# Designing a minibinder against a CheY-like receiver domain

A phenylalanine on a helix, flanked by two aspartates, is the most distinctive residue of this binding site, which also takes in neighbouring loops and a strand. The target is a CheY-like response regulator receiver domain protein from Desulfatibacillum.

Target sequence: MALEWTVLIVDDEGPIRSSLSDFLEDDGFITIQADSAEEGLSVVKNNPEINAAVVDIRLPGEDGNAFILQAHAIRPDMKFIIYTGSTDYSLPASVRKAGVDPAQVLHKPLQDIATLTAAIRRALGETD

Starting design, a helical minibinder of 64 residues: SAEEEKERTRLENLAEFAKKVENTSGDERENYKFLVAGTVEKLLKMGTVPADWLISQYDKYMAL

Backbone model:
Amino acid sequence: MALEWTVLIVDDEGPIRSSLSDFLEDDGFITIQADSAEEGLSVVKNNPEINAAVVDIRLPGEDGNAFILQAHAIRPDMKFIIYTGSTDYSLPASVRKAGVDPAQVLHKPLQDIATLTAAIRRALGETD
Amino acid sequence: SAEEEKERTRLENLAEFAKKVENTSGDERENYKFLVAGTVEKLLKMGTVPADWLISQYDKYMAL
Repeated sequence: MALEWTVLIVDDEGPIRSSLSDFLEDDGFITIQADSAEEGLSVVKNNPEINAAVVDIRLPGEDGNAFILQAHAIRPDMKFIIYTGSTDYSLPASVRKAGVDPAQVLHKPLQDIATLTAAIRRALGETD
Repeated sequence: SAEEEKERTRLENLAEFAKKVENTSGDERENYKFLVAGTVEKLLKMGTVPADWLISQYDKYMAL
């Protein structure tokens, strides 16, 4: 039953993180927040209900690629959306092998939050 | 109350995003404009903050 998907938001900027949480909850998601890759991994370990994560690649300390690889190792069925302002980001082969395809990489700025919510739902197997 | 905390956080975020719109440019500014617009929408739905003021904030920051 997929009435409510649970999405982890990994972003170090509190106002952005809380605003993304608001946007996703309006679209029917349950959200959990983490301010770093390290906190994100602790949250994944402690919250088996998490279905997907929205990950900013540019994080202080360990970057978002490292988070994705480690979270995938813990929860192989977890889906990831990369949401980044990096214009030169190239999806590493290791992250692609963890199940992230190029359609799951979104660049800031978005023109419509529906781009993000649709990408999450597509990764989770909802539409099409 | 949980509603009062949500309003306060959204107003604080709006102020922070608005400051960023003024102090950035290019794609970074456009990202904060997107965040301003979304935050104003959430505050309008709450109905607890004067709508005229919220609309004036939207108009101001979308024009930059």

All structures and binding outcomes here are computed predictions, not measurements. Every mutation is in the binder, and each mutant is made from, and compared with, the best design so far.

1. The pair p.Glu22Lys and p.Trp53Phe scores below the starting design. These positions, in the binder's first and third helices, make no steady target contact before or after, so the contacts do not explain the loss.

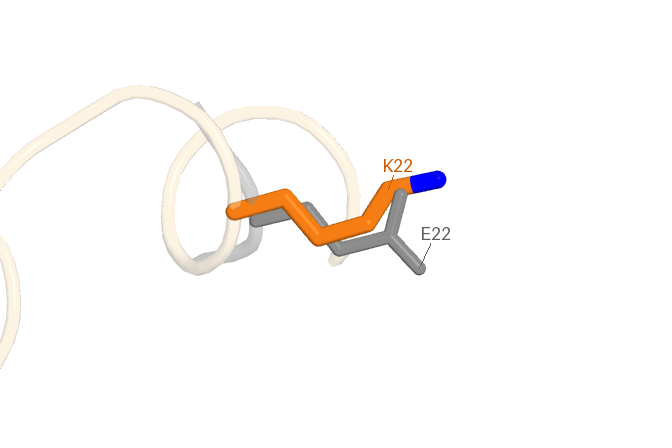
The p.Glu22Lys site, with the old side chain gray and the new one orange; target residues, blue in close-ups, are too distant to appear. The close-ups each come from a single predicted structure, whose polar contacts are dashed; the text counts only contacts that most of the models share.

2. With p.Glu30Tyr, predicted affinity falls. Glu30, in the binder's second helix, rests against target Pro109. The mutant cannot be placed reliably on the target, leaving the tyrosine's contacts unknown.

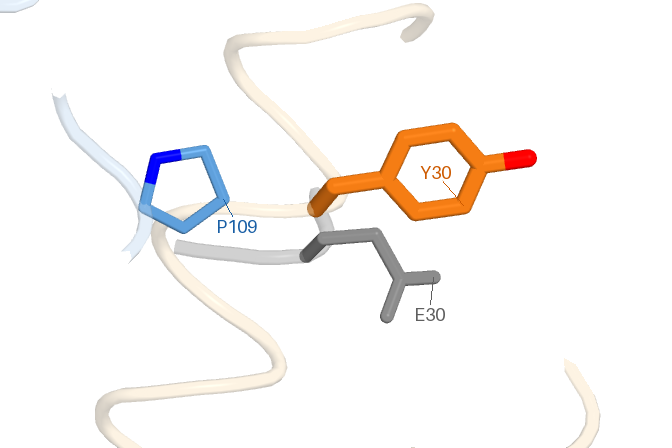
The p.Glu30Tyr mutation beside target Pro109.

3. The p.Arg10His mutant is a poorer predicted binder. Arg10, in the binder's first helix, forms a salt bridge with target Asp22. Histidine still touches that aspartate, but it is shorter and mostly uncharged, and losing the bridge is the likely cost.

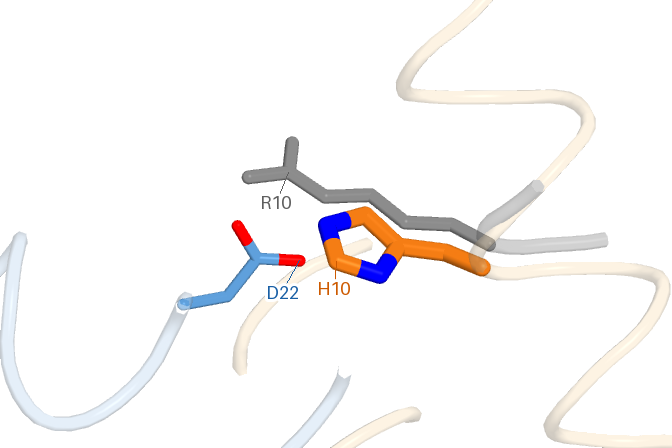
The p.Arg10His mutation beside target Asp22.

4. Predicted affinity falls sharply with p.Asn13Trp. In the binder's first helix, Asn13 lies against target Pro15 and hydrogen-bonds to Ser18. No dependable arrangement emerges for the mutant, perhaps because tryptophan is too bulky for this small polar niche.

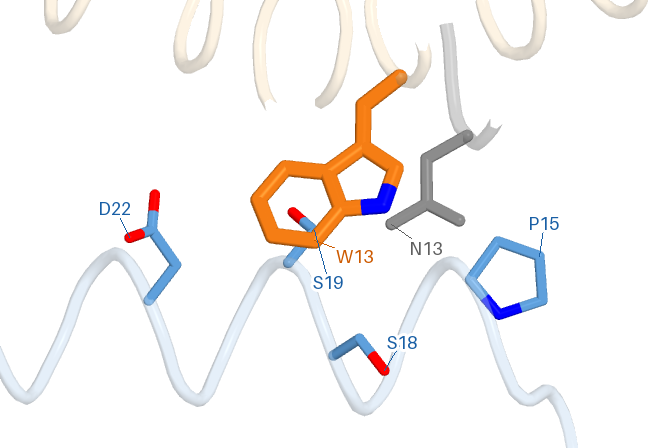
The p.Asn13Trp mutation with target Pro15, Ser18, Ser19 and Asp22.

5. The p.Arg10Met mutant scores below the starting design. Methionine touches target Asp22 without a salt bridge, while binder Lys42 gains a hydrogen bond to that residue's backbone and stops packing against target Asp26. As with histidine, contact alone seems a poor substitute for positive charge.

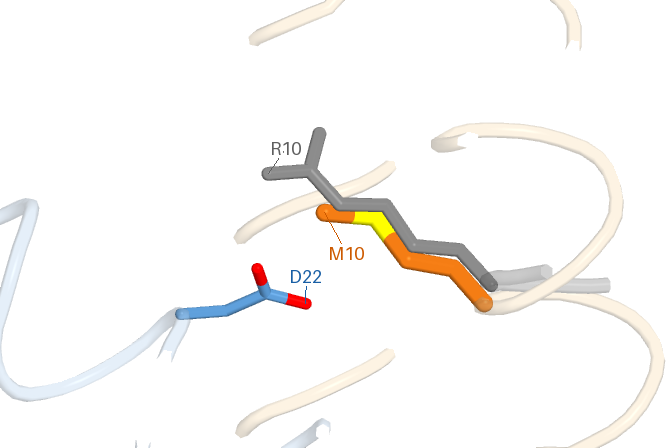
The p.Arg10Met mutation beside target Asp22.

6. Together, p.Phe34Leu and p.Lys42Ala make a much poorer predicted binder. From the binder's second helix, Phe34 covers target Leu110, Gln111, Asp112 and Ile113, while Lys42 meets target Phe23 and pairs with Asp26. The mutant has no trustworthy placement, and shrinking either side chain could be responsible.

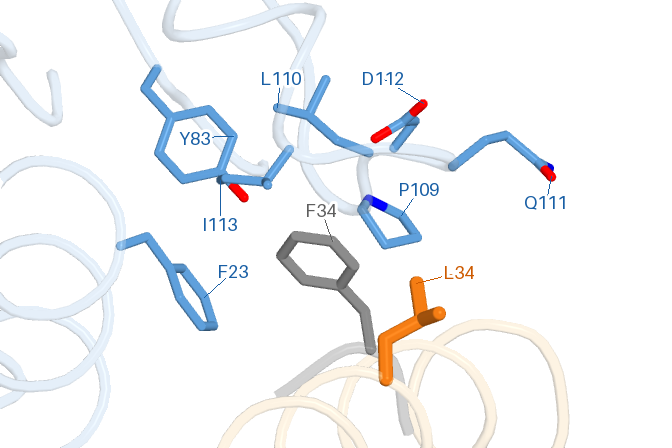
The p.Phe34Leu mutation with target Phe23, Tyr83 and Pro109 through Ile113.

7. With p.Leu35Met, predicted affinity rises. Leu35, in the binder's second helix, contacts only target Ile16, whereas methionine also reaches Phe23. Binder Tyr32 additionally settles against target Glu13. The longer, flexible side chain probably covers the hydrophobic patch more fully, and this mutant becomes the best design so far.

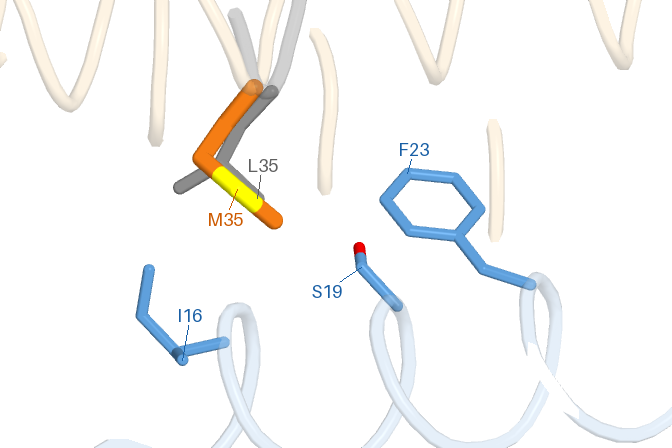
The p.Leu35Met mutation with target Ile16, Ser19 and Phe23.

8. The mutant combining p.Asn13Asp and p.Asp27Val scores far below the best design so far. In that design, binder Asn13 touches target Pro15 and hydrogen-bonds to Ser18 and Ser19; aspartate keeps only the Ser19 bond. In the second helix, valine gives up Asp27's contact with target Pro109 and merely grazes Gly85, Thr87 and Lys108. Either loss may matter.

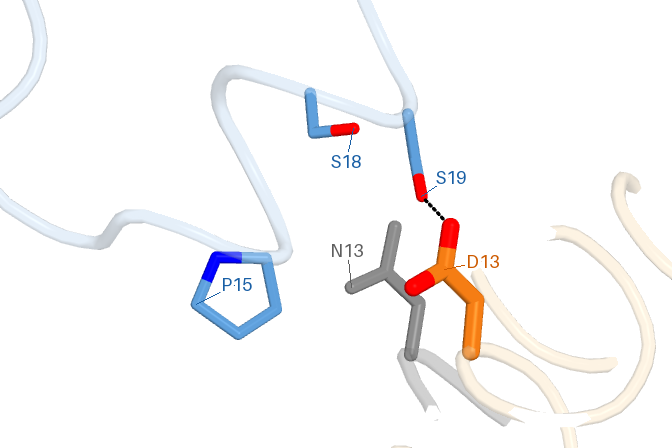
The p.Asn13Asp mutation with target Pro15, Ser18 and Ser19.

9. Predicted affinity falls steeply with p.Phe17Arg and p.Phe34His. Phe17, in the binder's first helix, sits on target Pro15, Ile16 and Ser19, and binder Phe34 spans target Leu110 through Ile113. The mutant's placement is uncertain, but polar replacements plausibly suit these partly hydrophobic surfaces less well.

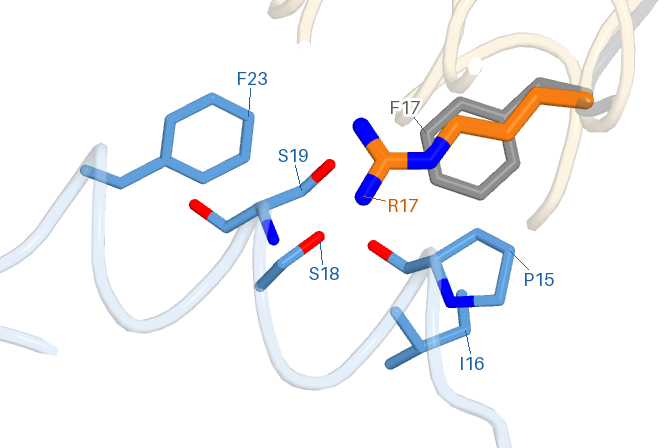
The p.Phe17Arg mutation, laid onto the earlier design's pose, with target Pro15, Ile16, Ser18, Ser19 and Phe23.

10. The p.Ser1Gly mutation leaves predicted affinity about the same. Neither residue, at the tip of the binder chain, holds a steady contact with the target, and serine stays.

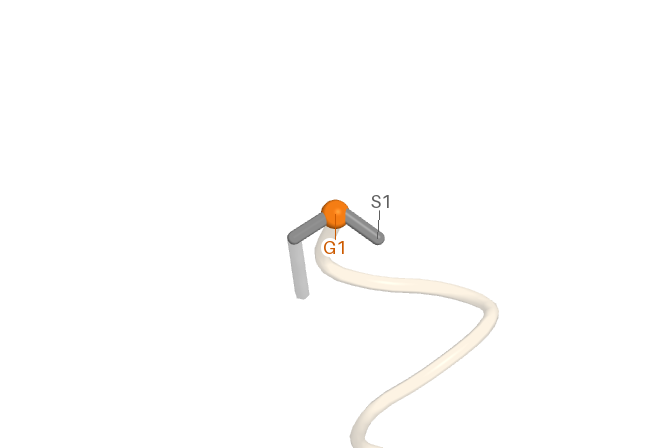
The p.Ser1Gly site, with no target residue near enough to draw.

11. The p.Thr9Ile mutant scores about level with the best design so far. Both side chains only brush target Ser18 from the first helix, so added hydrophobicity apparently has little to work with. Threonine is retained.

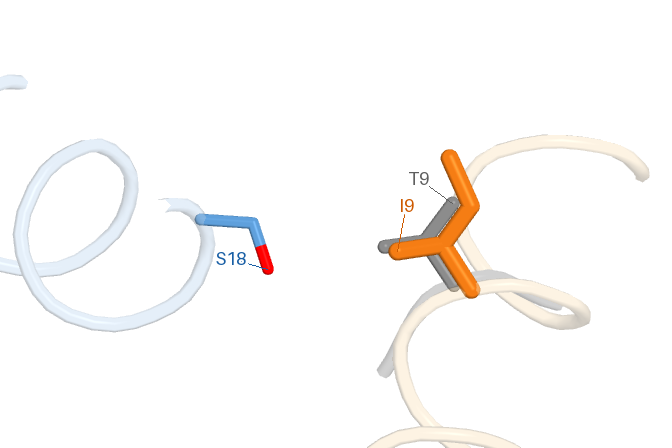
The p.Thr9Ile mutation beside target Ser18.

12. Combining p.Arg10Lys and p.Met35Phe gives a better predicted binder. Lysine preserves the salt bridge to target Asp22. Phenylalanine keeps methionine's contacts with target Ile16 and Phe23 and adds Ser19 and Leu20. Elsewhere, binder Asn31 gains a hydrogen bond to target Tyr83, and binder Asn13 loses its bond to target Ser19. The ring's broader packing is a plausible cause, though neither mutation is tested alone. Both carry forward.

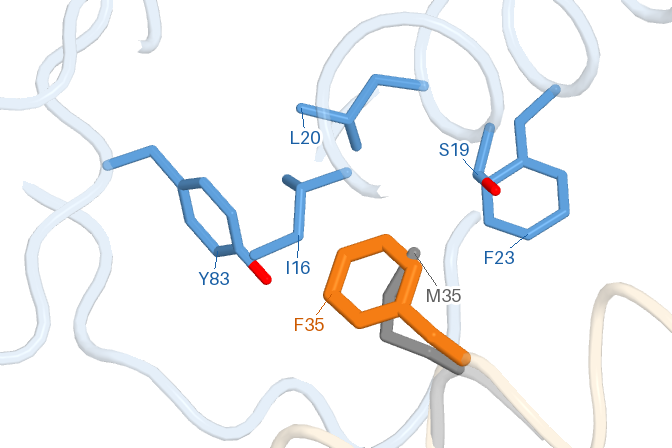
The p.Met35Phe mutation with target Ile16, Ser19, Leu20, Phe23 and Tyr83.

13. With p.Glu30Arg and p.Phe35Val, predicted affinity falls a long way. Beforehand, binder Glu30 touches target Pro109 and binder Phe35 covers the patch around target Ile16 and Phe23; afterwards, no reliable complex is found. Valine may be too short, although the charge reversal could also contribute.

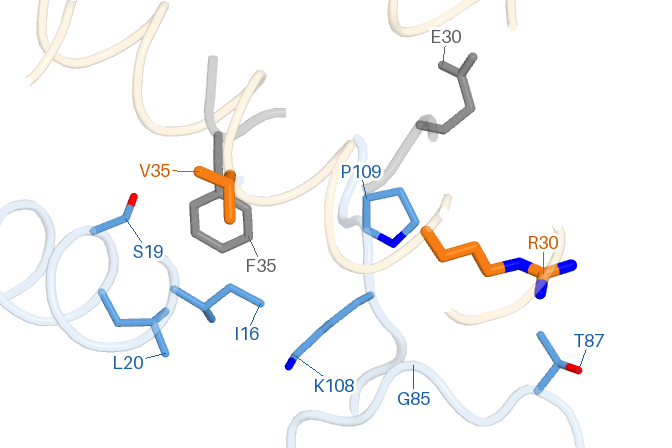
The p.Phe35Val and p.Glu30Arg mutations with target residues including Ile16, Leu20, Lys108 and Pro109.

14. The pair p.Asn31Leu and p.Phe35Ala scores far below the best design so far. Asn31, in the binder's second helix, hydrogen-bonds to target Tyr83 and leans on Lys108 and Pro109. Leucine's side chain cannot make that bond, and alanine lacks the ring that reaches target Leu20 and Phe23. Both could hurt, but the new contacts are unresolved.

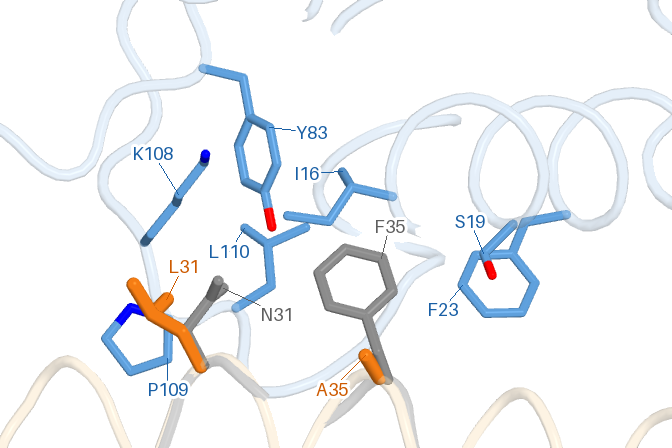
The p.Asn31Leu and p.Phe35Ala mutations, laid onto the earlier design's pose, with target residues including Ile16, Phe23, Tyr83 and Pro109.

15. The mutant carrying p.Lys10Arg and p.Lys42Ile scores above the best design so far. The restored arginine keeps the salt bridge to target Asp22 and also packs against it. Isoleucine gives up the bridge to target Asp26 but lies across Asp22, Phe23 and Asp26. Closer packing may outweigh the lost charge pair, though the credit cannot be divided. Both mutations are kept.

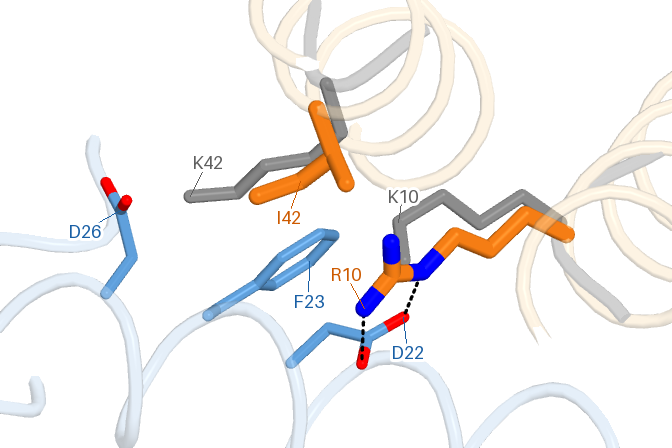
The p.Lys42Ile and p.Lys10Arg mutations with target Asp22, Phe23 and Asp26.

16. Introducing p.Asn31Tyr and p.Tyr32His yields a poorer predicted binder. Binder Tyr31 touches target Ile16, Tyr83 and Lys108, but leaves Pro109 and hydrogen-bonds to Lys108 instead of Tyr83. Next door, histidine loses Tyr32's hydrogen bond and packing with target Glu13, and binder Phe34 slips off target Gln111. The new contacts apparently fail to repay these losses.

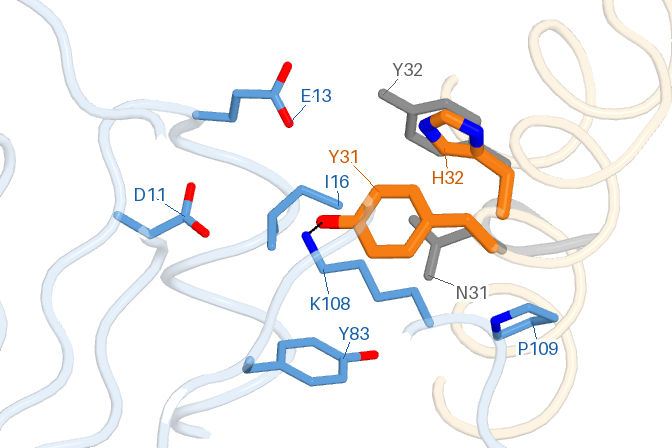
The p.Asn31Tyr and p.Tyr32His mutations with target residues including Glu13, Ile16, Tyr83 and Lys108.

17. With p.Phe17Lys and p.Phe34Arg, predicted affinity falls heavily. Binder Phe17 covers target Pro15, Ile16 and Ser19, and binder Phe34 now meets target Phe23 as well as Leu110 through Ile113. The mutant cannot be positioned with confidence, possibly because burying charges in place of these rings is costly.

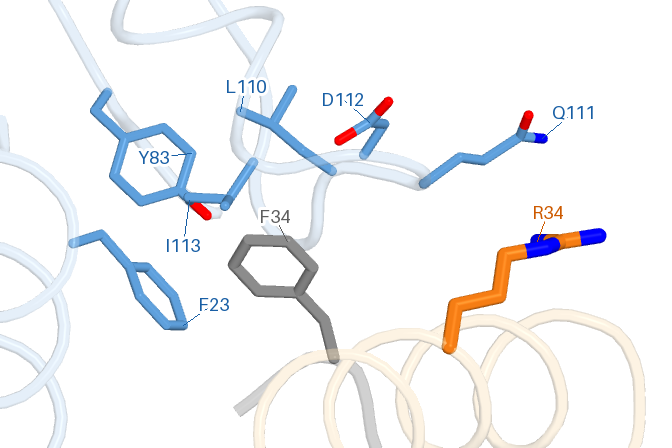
The p.Phe34Arg mutation with target Phe23, Tyr83 and Leu110 through Ile113.

18. Predicted affinity is essentially unchanged by p.Asp27Trp. Tryptophan trades contact with target Pro109 for Gly85 and Lys108, while binder Phe35 loses touch with target Tyr83 and binder Ile42 with target Asp22. Gains and losses seem to cancel, and aspartate stays.

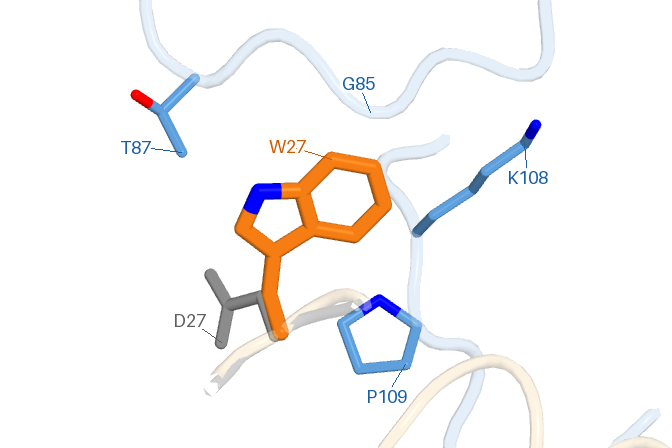
The p.Asp27Trp mutation with target Gly85, Thr87, Lys108 and Pro109.

19. Pairing p.Arg10Tyr with p.Asn31His produces a much poorer predicted binder. Tyrosine still touches target Asp22, but a hydrogen bond replaces the salt bridge. Histidine keeps asparagine's contacts and adds packing with target Ile16 and Tyr83. Meanwhile, binder Phe35 leaves target Tyr83, and binder Ile42 leaves target Asp22 and Asp26. The missing charge fits the earlier results at position 10, though histidine may share the blame.

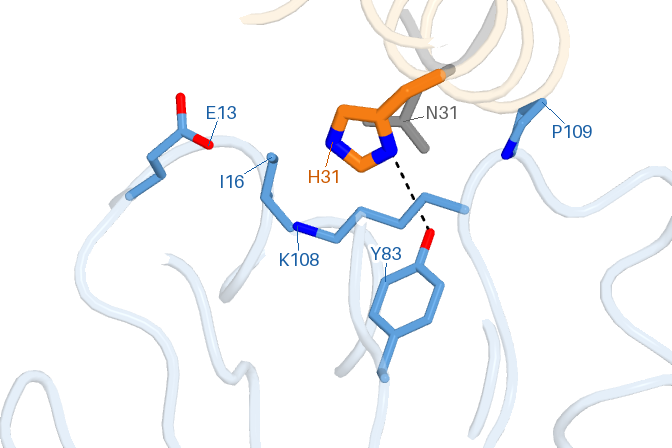
The p.Asn31His mutation with target Glu13, Ile16, Tyr83, Lys108 and Pro109.

The best design overall is mutant 15: SAEEEKERTRLENLAEFAKKVENTSGDERENYKFFVAGTVEILLKMGTVPADWLISQYDKYMAL

It differs from the start only by p.Leu35Phe and p.Lys42Ile, yet is a far better predicted binder. In its confidently modelled interface, binder Lys45 supplies a salt bridge to target Asp26.

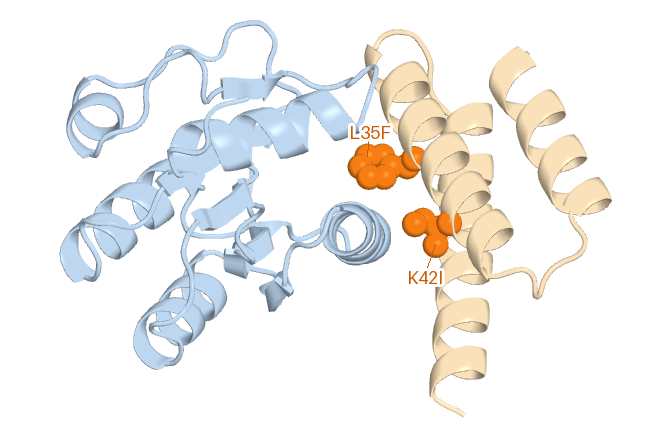
The whole final complex, with the target pale blue, the binder pale orange and side chains that differ from the start as orange spheres.

For this target, the predictions favor a hydrophobic centre built on three binder phenylalanines. Phe17 covers target Pro15 and Ile16, Phe34 meets target Phe23 and Leu110 through Ile113, and Phe35 reaches target Ile16, Leu20, Phe23 and Tyr83. Position 35 has the clearest case for a large nonpolar side chain, since methionine alone improves on leucine. Phenylalanine there, and isoleucine at binder position 42, each succeed as part of a pair.

Around that centre, the predictions favor a positive charge at binder position 10 for target Asp22, asparagines at 13 and 31 for hydrogen bonds to target Ser18 and Tyr83, and tyrosine at 32 for target Glu13. They disfavor neutral replacements at binder position 10, tryptophan at 13 and tyrosine at 30. Shrinking the central phenylalanines or making them polar also looks best avoided, although that evidence comes entirely from double mutants.